# Recognition of a Fido domain by a nanobody

A protein surface that mixes hydrocarbon with charge poses two problems at once: covering nonpolar side chains releases water, while covering charged ones strips away water that they need. The target here, a Fido domain-containing protein, presents such a surface, with helical leucine, methionine and valine side chains among acids, arginines and a histidine. None of the binders described has been made or assayed, and both structures and binding outcomes are computed.

Target sequence: MTVFYLTAEEVLTIADHACDDMQVAVRDIGLLESAVARPAASMFGEEAYADLFDKAAALMQSLAVNHPFLDGNKRTAWLSTMVFLRINGIELRPDIDAAEHLIISVATGDVEEIKVIAEGLRRLR

Starting nanobody: QVQLVESGGGLVQAGGSLRLSCAVSGRTLGRAALGWFRQAPGKEREFVATIEWSDGSTLYADSVKGRFTISRDTAKNMVFLQMNSLKIEDTALYYCAVGIIIRLSRGIILLIPFYWGQGTQVTVSS

Co-folded model of the target and the binder:
């Protein structure tokens, strides 16, 4: 199955929506590019994140934790995750409160394991 | 808090028509987009149609283009799905949703829902 990945440009577009069309301010472009690249990362010739939900979790964690924007990093991380899954055929059914709790837990480091984050995303399906 | 209430589902013969309604309450719709998704048993929920609240711009899934029409009544906070030339494969639970439209590069346009209704069943018989 071919996985479709978001680009940094597409994440910038998503960030515009997260900031209610206020000007998006990138704090660190290198951190943005690193977060965007993470889902396709490989190690020793093997994908670091083979499962689609593991890839989504990696994207969400990196955007939320790396803080590539001055503001709106949590909202951008969440929306980017929904968009990533959607372009790969998965529609999440977010309970707004459950989604918020998950992204805050990831951003603060209360939840760090990719498999745990991925399972959290699966439960929003 | 947003509440969405669907109505208009039912049993219809193939080739027939149905009109679904969705009443939206609890929030000003502003920049919102409203739309319809459907889920057949054992399948993933799939996008059907969306309309931007502010300007009435529409987007349809390829499988329903030319057969379904989405419309809105801004005075009543309602969205409608007119379904014509129904096929057996249109049988599904139809959900109204509200969220935002995200436009990506290469012409990809997605409704990303934040709130869902409970659904209304559409059953198309031969």
């Amino acid at each position: 199955m071919t996985v479709f990945y978001l680009t940094a440009e597409e994440v910038l577009t998503i960030a515009d929506h997260a900031c209610d069309d206020m000007q998006v301010a990138v704090r660190d472009i290198g951190l943005l590019e690193s977060a965007v690249a993470r889902p396709a990362a490989s190690m020793f010739g093997e994908e670091a994140y083979a499962d689609l939900f593991d890839k989504a979790a990696a994207l969400m964690q990196s955007l939320a934790v790396n803080h590539p924007f001055l503001d709106g990093n949590k909202r951008t991380a969440w929306l980017s995750t929904m968009v990533f899954l959607r372009i790969n055929g998965i529609e999440l059914r977010p309970d707004i409160d459950a989604a918020e709790h998950l992204i805050i837990s990831v951003a603060t480091g209360d939840v760090e394991e990719i498999k745990v984050i991925a399972e959290g995303l699966r439960r929003l399906r | 808090q947003v509440q969405l209430v669907e109505s208009g589902g039912g049993l219809v013969q193939a080739g027939g028509s149905l009109r679904l309604s969705c009443a939206v309450s609890g929030r000003t719709l502003g920049r919102a987009a409203l739309g319809w998704f459907r889920q057949a048993p054992g399948k993933e929920r799939e996008f059907v149609a969306t309309i931007e609240w502010s300007d009435g711009s529409t987007l349809y899934a390829d499988s329903v283009k030319g057969r379904f029409t989405i419309s809105r009544d801004t005075a009543k906070n309602m969205v409608f799905l007119q379904m014509n030339s129904l096929k057996i494969e249109d049988t599904a639970l139809y959900y109204c949703a509200v969220g935002i439209i995200i436009r990506l590069s290469r012409g990809i346009i997605l409704l990303i829902p934040f709130y869902w209704g409970q659904g209304t069943q559409v059953t198309v018989s031969s």

Numbering is sequential along each chain and follows no antibody scheme. At the start, the binder's third hypervariable loop, CDR3, supplies most of the contacts, laying isoleucines, leucines and aromatic rings across the target's helices. Binder R31 in CDR1 forms a salt bridge with target D21, and the framework meets target R86, E91, R93 and R125. All swaps are in the binder, and each variant is compared with the parent sequence, the best design up to that point.

## CDR3 and the helical face

Relative to the parent sequence, I102R/L104V/S105P is predicted to bind worse. In the parent, I102 rests against target H17, L104 covers target E10 and I14, and S105 hydrogen-bonds to that same glutamate. The variant cannot be placed reliably on the target. An added charge, a shorter side chain and the loss of a hydrogen-bond donor are all plausible causes.

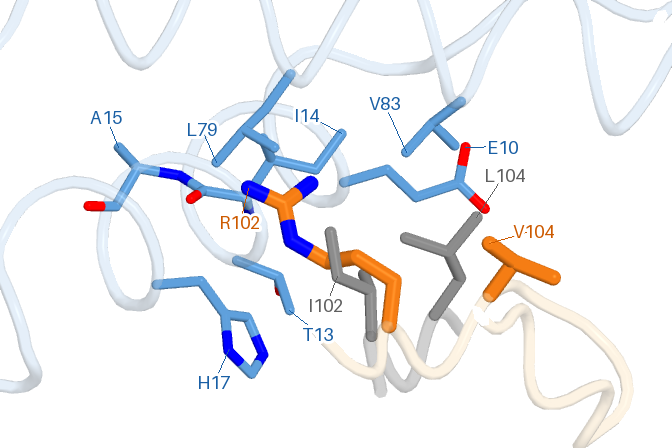
I102R and L104V, overlaid on the parent's pose near target E10, I14 and H17, with old side chains in gray, new ones in orange and target residues in blue. In every panel, a dashed line is a polar contact in that particular model; a bond that most other predictions lack is treated as absent in the text.

With S105E, predicted binding comes out about equal to the parent's. The hydrogen bond to target E10 gives way to a close approach between like charges at target E9, and binder L104 loses touch with target I14. Both changes look unfavorable, so the contacts do not explain the tolerance. The swap is not kept.

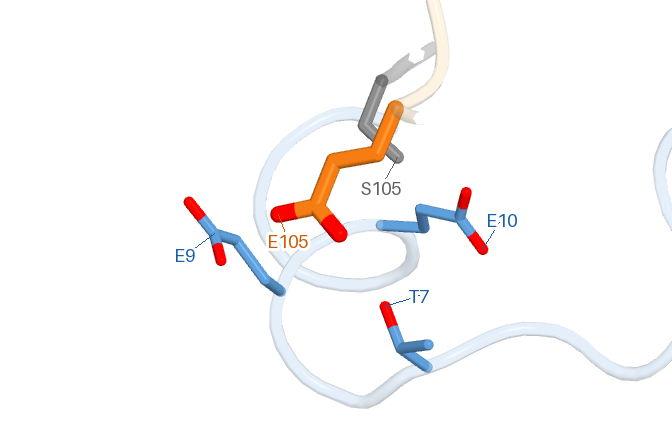
S105E beside target T7, E9 and E10.

For binding to the target, L110T/L111D/F114M is predicted to be harmful. The parent holds target R86 between the side chain of L110 and a backbone hydrogen bond at L111, while F114 lies on target L79. No dependable arrangement emerges for the variant. Making two adjacent leucines polar may disturb this stretch of loop, though the lost ring could also matter.

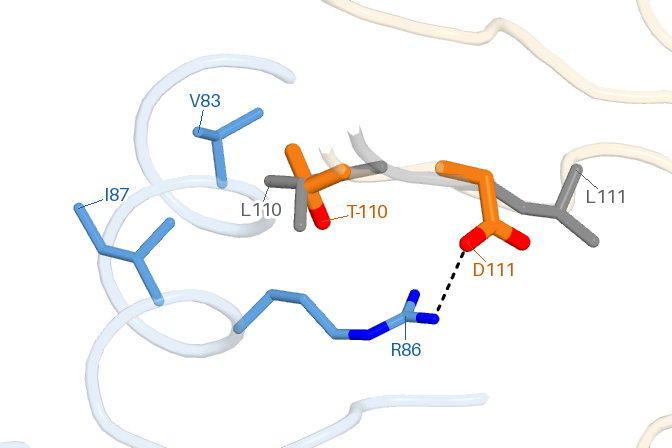
L110T and L111D with target V83, R86 and I87.

The computed verdict on R31P/L110P is an impaired binder. Proline can neither replace the salt bridge from binder R31 to target D21 nor reach as far as L110 does toward target R86. It also restricts the backbone of both loops. These remain inferences, since the variant's position is uncertain.

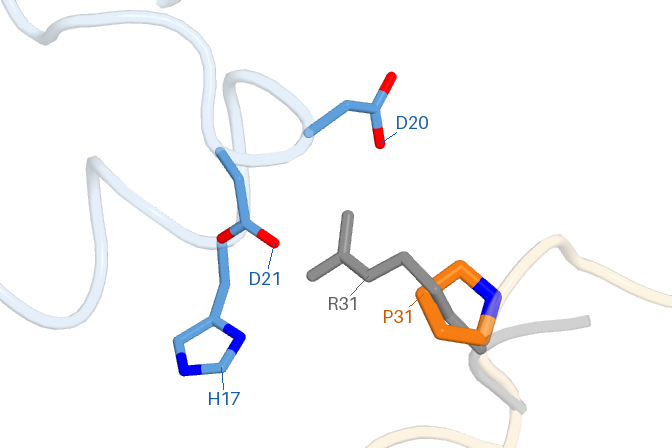
R31P, overlaid on the parent's pose near target H17, D20 and D21.

Binding after I102D/F114M is expected to be far weaker. The swaps replace the binder side chains that lie on target H17 and L79, and the new contacts cannot be assigned. Burying an aspartate where isoleucine sat would carry a high desolvation cost. Both charged replacements at 102 have now accompanied losses, but so has F114M on both occasions, and neither position is isolated.

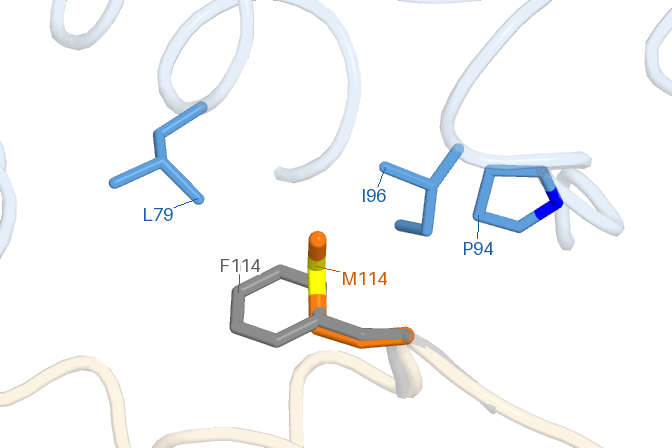
F114M, overlaid on the parent's pose near target L79, P94 and I96.

## CDR1 and the flanks of the CDR3 patch

Relative to the parent sequence, L29K/R31K is predicted to bind better. Position 29 has no persistent target contact before or after, and K31 gives up the arginine's salt bridge to target D21. The gains appear in CDR3, where L104 reaches target V83 and I112 reaches target R86. The altered CDR1 may let the nanobody settle differently, a reminder that an individual salt bridge can be dispensable. This variant becomes the parent.

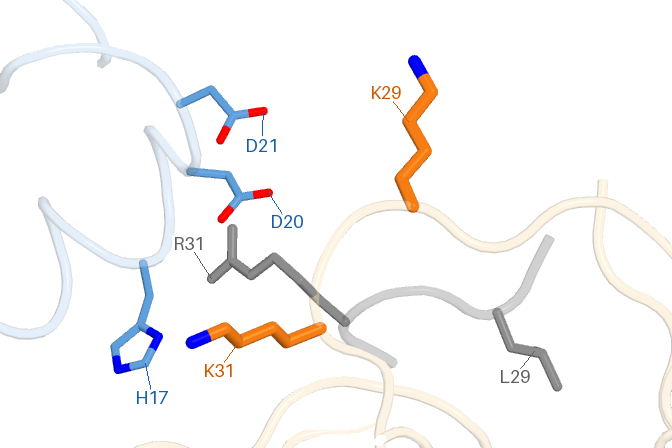
L29K and R31K with target H17, D20 and D21.

With L104W/L111Y/Y115F, modelled binding comes out far weaker. In the parent, L104 fits against target E10 and V83, L111 makes its backbone bond to target R86, and Y115 lies on target I96. The variant has no trustworthy placement. Tryptophan may be too bulky for the leucine's space, although the other swaps cannot be cleared.

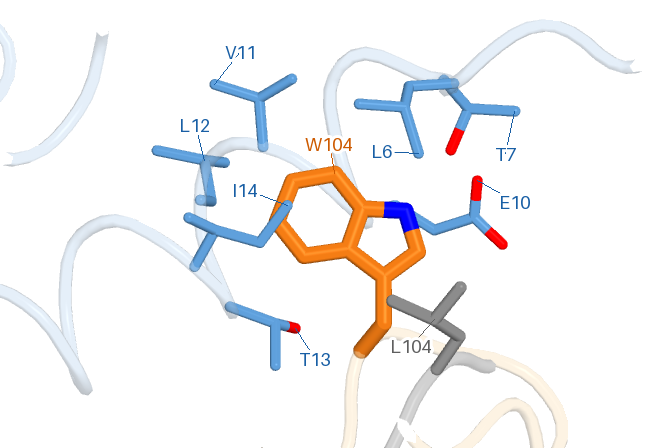
L104W, overlaid on the parent's pose among target L6, E10, T13 and I14.

For predicted binding, G30S/D55S/L111F is inconsequential. Neither position 30 in CDR1 nor 55 in CDR2 engages the target steadily, before or after. F111 preserves the bond to target R86, as one might expect of a backbone interaction, while binder L104 slips off target V83. The parent stays unchanged.

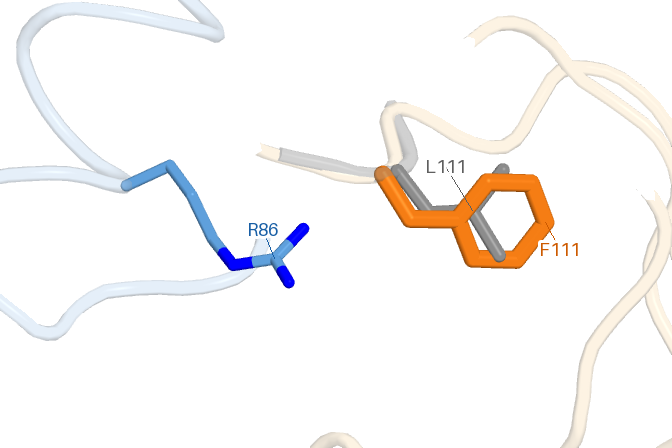
L111F beside target R86.

The predicted verdict on G30S/L34V/L111F is an improved binder. This time S30 hydrogen-bonds to target D20 and D21, where glycine had no lasting contact, and a hydroxyl is a natural donor for these carboxylates. Binder K29 now leans on target D20, and K31 forms a salt bridge with target D16. F111 keeps its backbone bond, but binder F37, E44 and P113 lose their hold on target R86, R125 and E91, respectively.

Position 34 has no steady target contact as either leucine or valine, so L34V may reposition CDR1 indirectly. The preceding variant also differs at 55, however, which prevents a clean assignment. All three swaps are carried forward.

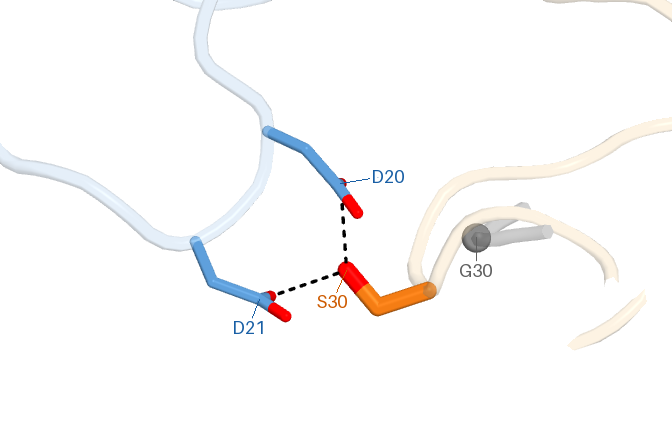
G30S with target D20 and D21.

## Around the target's histidine and aspartates

Binding after I101V is computed to be about the same. Binder I101 makes a backbone hydrogen bond to target H17, whereas valine only grazes that residue. The bond and the extra carbon apparently contribute little on balance, and isoleucine stays.

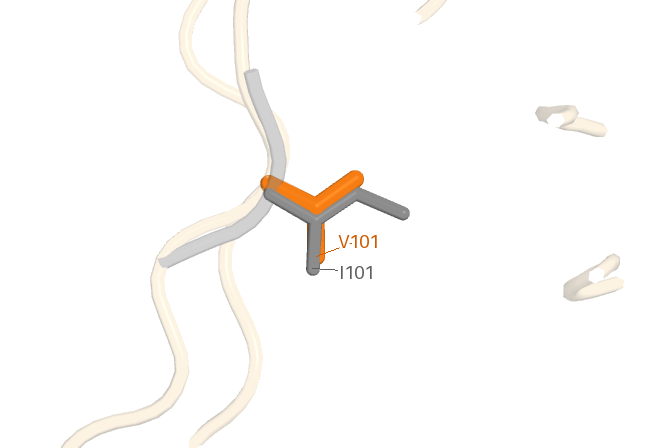
I101V, with no target residue near enough to be drawn.

Relative to the parent sequence, S30G/R103G/Y115P is expected to bind far worse. The swaps remove the hydroxyl that serves target D20 and D21, an arginine that merely brushes target T13, and the ring on target I96. No clear binding geometry remains. Besides deleting side chains, two glycines and a proline could change the shapes that the loops prefer.

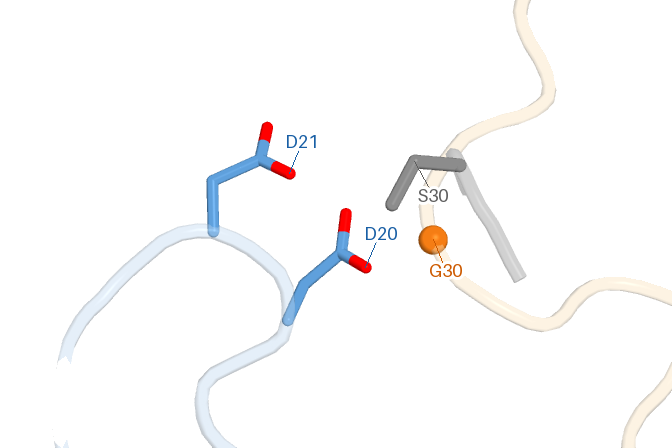
S30G, overlaid on the parent's pose beside target D20 and D21.

With D55S/I100T/P113V, predicted binding comes out stronger. Binder I100 makes nonpolar contact with target H17 and L79, while threonine, similarly branched but carrying a hydroxyl, hydrogen-bonds to the histidine. Position 113 trades glancing contact with target R86 and E91 for an equally light touch on target M82, and 55 stays disengaged. Binder K31 also settles against target D16 and gains a backbone bond to target D20. The threonine's bond is an appealing explanation, but removing a proline could help too. All three swaps enter the parent.

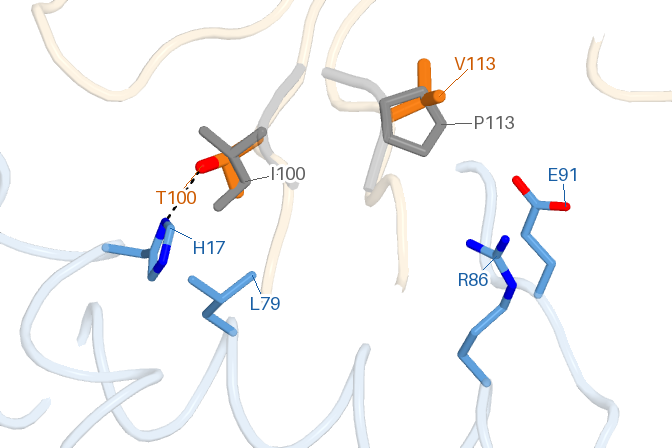
I100T and P113V with target H17, L79, R86 and E91.

For binding to the target, T28L is predicted to be beneficial. Neither residue at this CDR1 position touches the target consistently, so the contacts offer no explanation, although the gain belongs to this swap alone. It is retained.

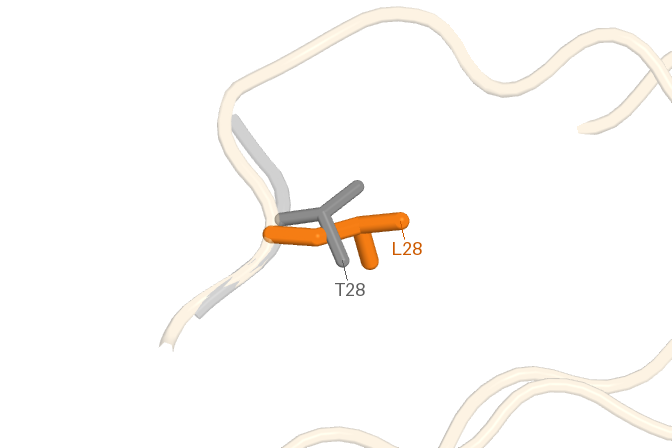
T28L, with no target residue close enough to appear.

## The polar rim and the nonpolar center

The modelled verdict on K29R/R106I/F111Y is an impaired binder. R29 adds a hydrogen bond to the backbone of target A18 and, like the lysine, lies on target D20 near the like charge of target R75. Y111 keeps the backbone bond to target R86. The sharpest change is at binder 106, where arginine bonds to the backbone of target Y5 and pairs with target E10, but isoleucine only skims the glutamate. That loss may contribute, though it is not tested alone.

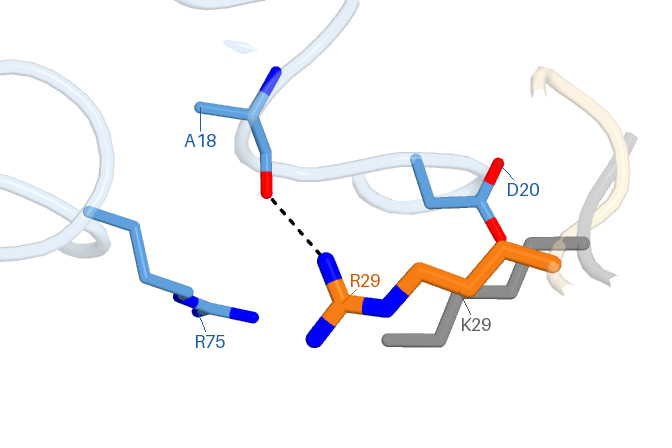
K29R with target A18, D20 and R75.

Binding after K31L/L110F/I112L is predicted to be weaker. L31 still lies against target D16 and H17, but loses the salt bridge to the former and the backbone bond to target D20. F110 extends its coverage from target R86 to target V83 and I87 as well. L112 keeps target L79 and M82 while releasing target V83 and R86, and binder I102 shifts from target I14 and L79 to V83. The larger ring apparently fails to compensate for the lost polar bonds and rearranged packing.

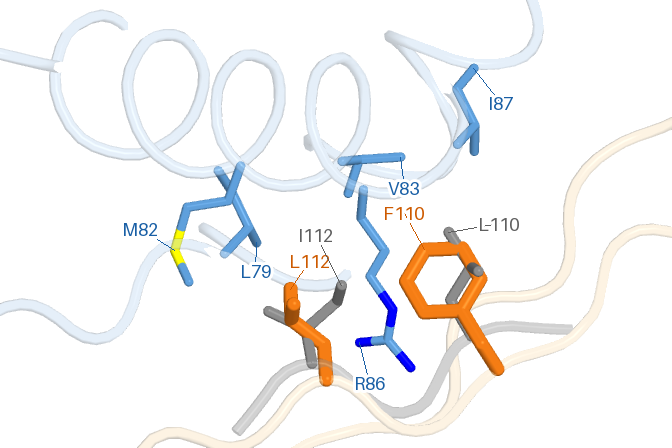
I112L and L110F against target L79, M82, V83, R86 and I87.

Relative to the parent sequence, R106Y/I112M/F114V is predicted to bind about the same. Y106 loses the arginine's bonds to target Y5 and E10. M112 keeps target M82, V83 and R86, but both it and V114 leave target L79, the valine just reaching target I96. Binder S30 and L104 also release target D21 and V83, respectively. The contacts do not account for the even result, which cautions against treating R106 as essential. The parent is kept.

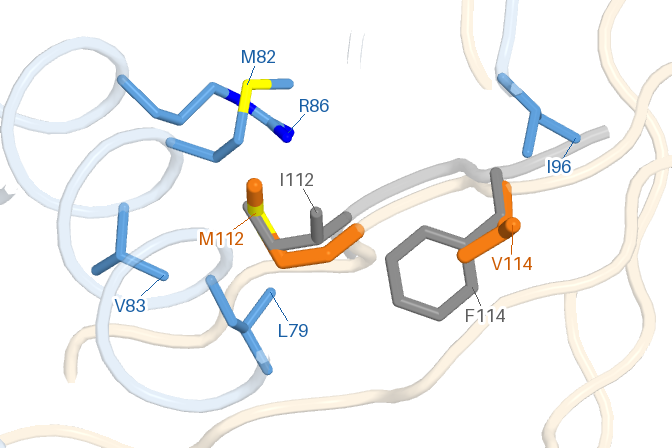
I112M and F114V with target L79, M82, V83, R86 and I96.

## The interface as a whole

The best design carries T28L/L29K/G30S/R31K/L34V/D55S/I100T/L111F/P113V. It is predicted to bind far better than the starting nanobody, and its interface is modelled with confidence.

Final nanobody: QVQLVESGGGLVQAGGSLRLSCAVSGRLKSKAAVGWFRQAPGKEREFVATIEWSSGSTLYADSVKGRFTISRDTAKNMVFLQMNSLKIEDTALYYCAVGTIIRLSRGIILFIVFYWGQGTQVTVSS

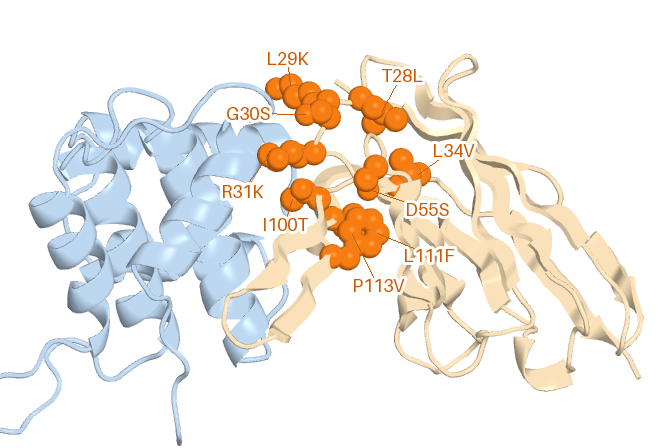
The final complex, with the target in pale blue, the binder in pale orange and side chains that differ from the start as orange spheres.

The predictions favor a nonpolar center bordered by hydrogen-bonding groups. Binder I102, L104, L110, I112 and F114 cover the helical surface around target I14, L79, M82, V83 and R86. Toward target D16, D20 and D21, the favored CDR1 has a small hydroxyl side chain at 30 between lysines at 29 and 31. Threonine at binder 100 suits target H17, and leucine at 28 is favored without any steady contact. Binder 111 keeps its backbone bond with leucine or an aromatic side chain. Binder S105 and R106 complement target E10, although each is replaced in one variant without a net predicted loss.

The predictions disfavor variants that put charge at binder 102, tryptophan at 104, polar residues at both 110 and 111, or a new proline at a contact position, as well as the variant with leucine at 31. These warnings all come from combined swaps, so they apply most securely to those combinations.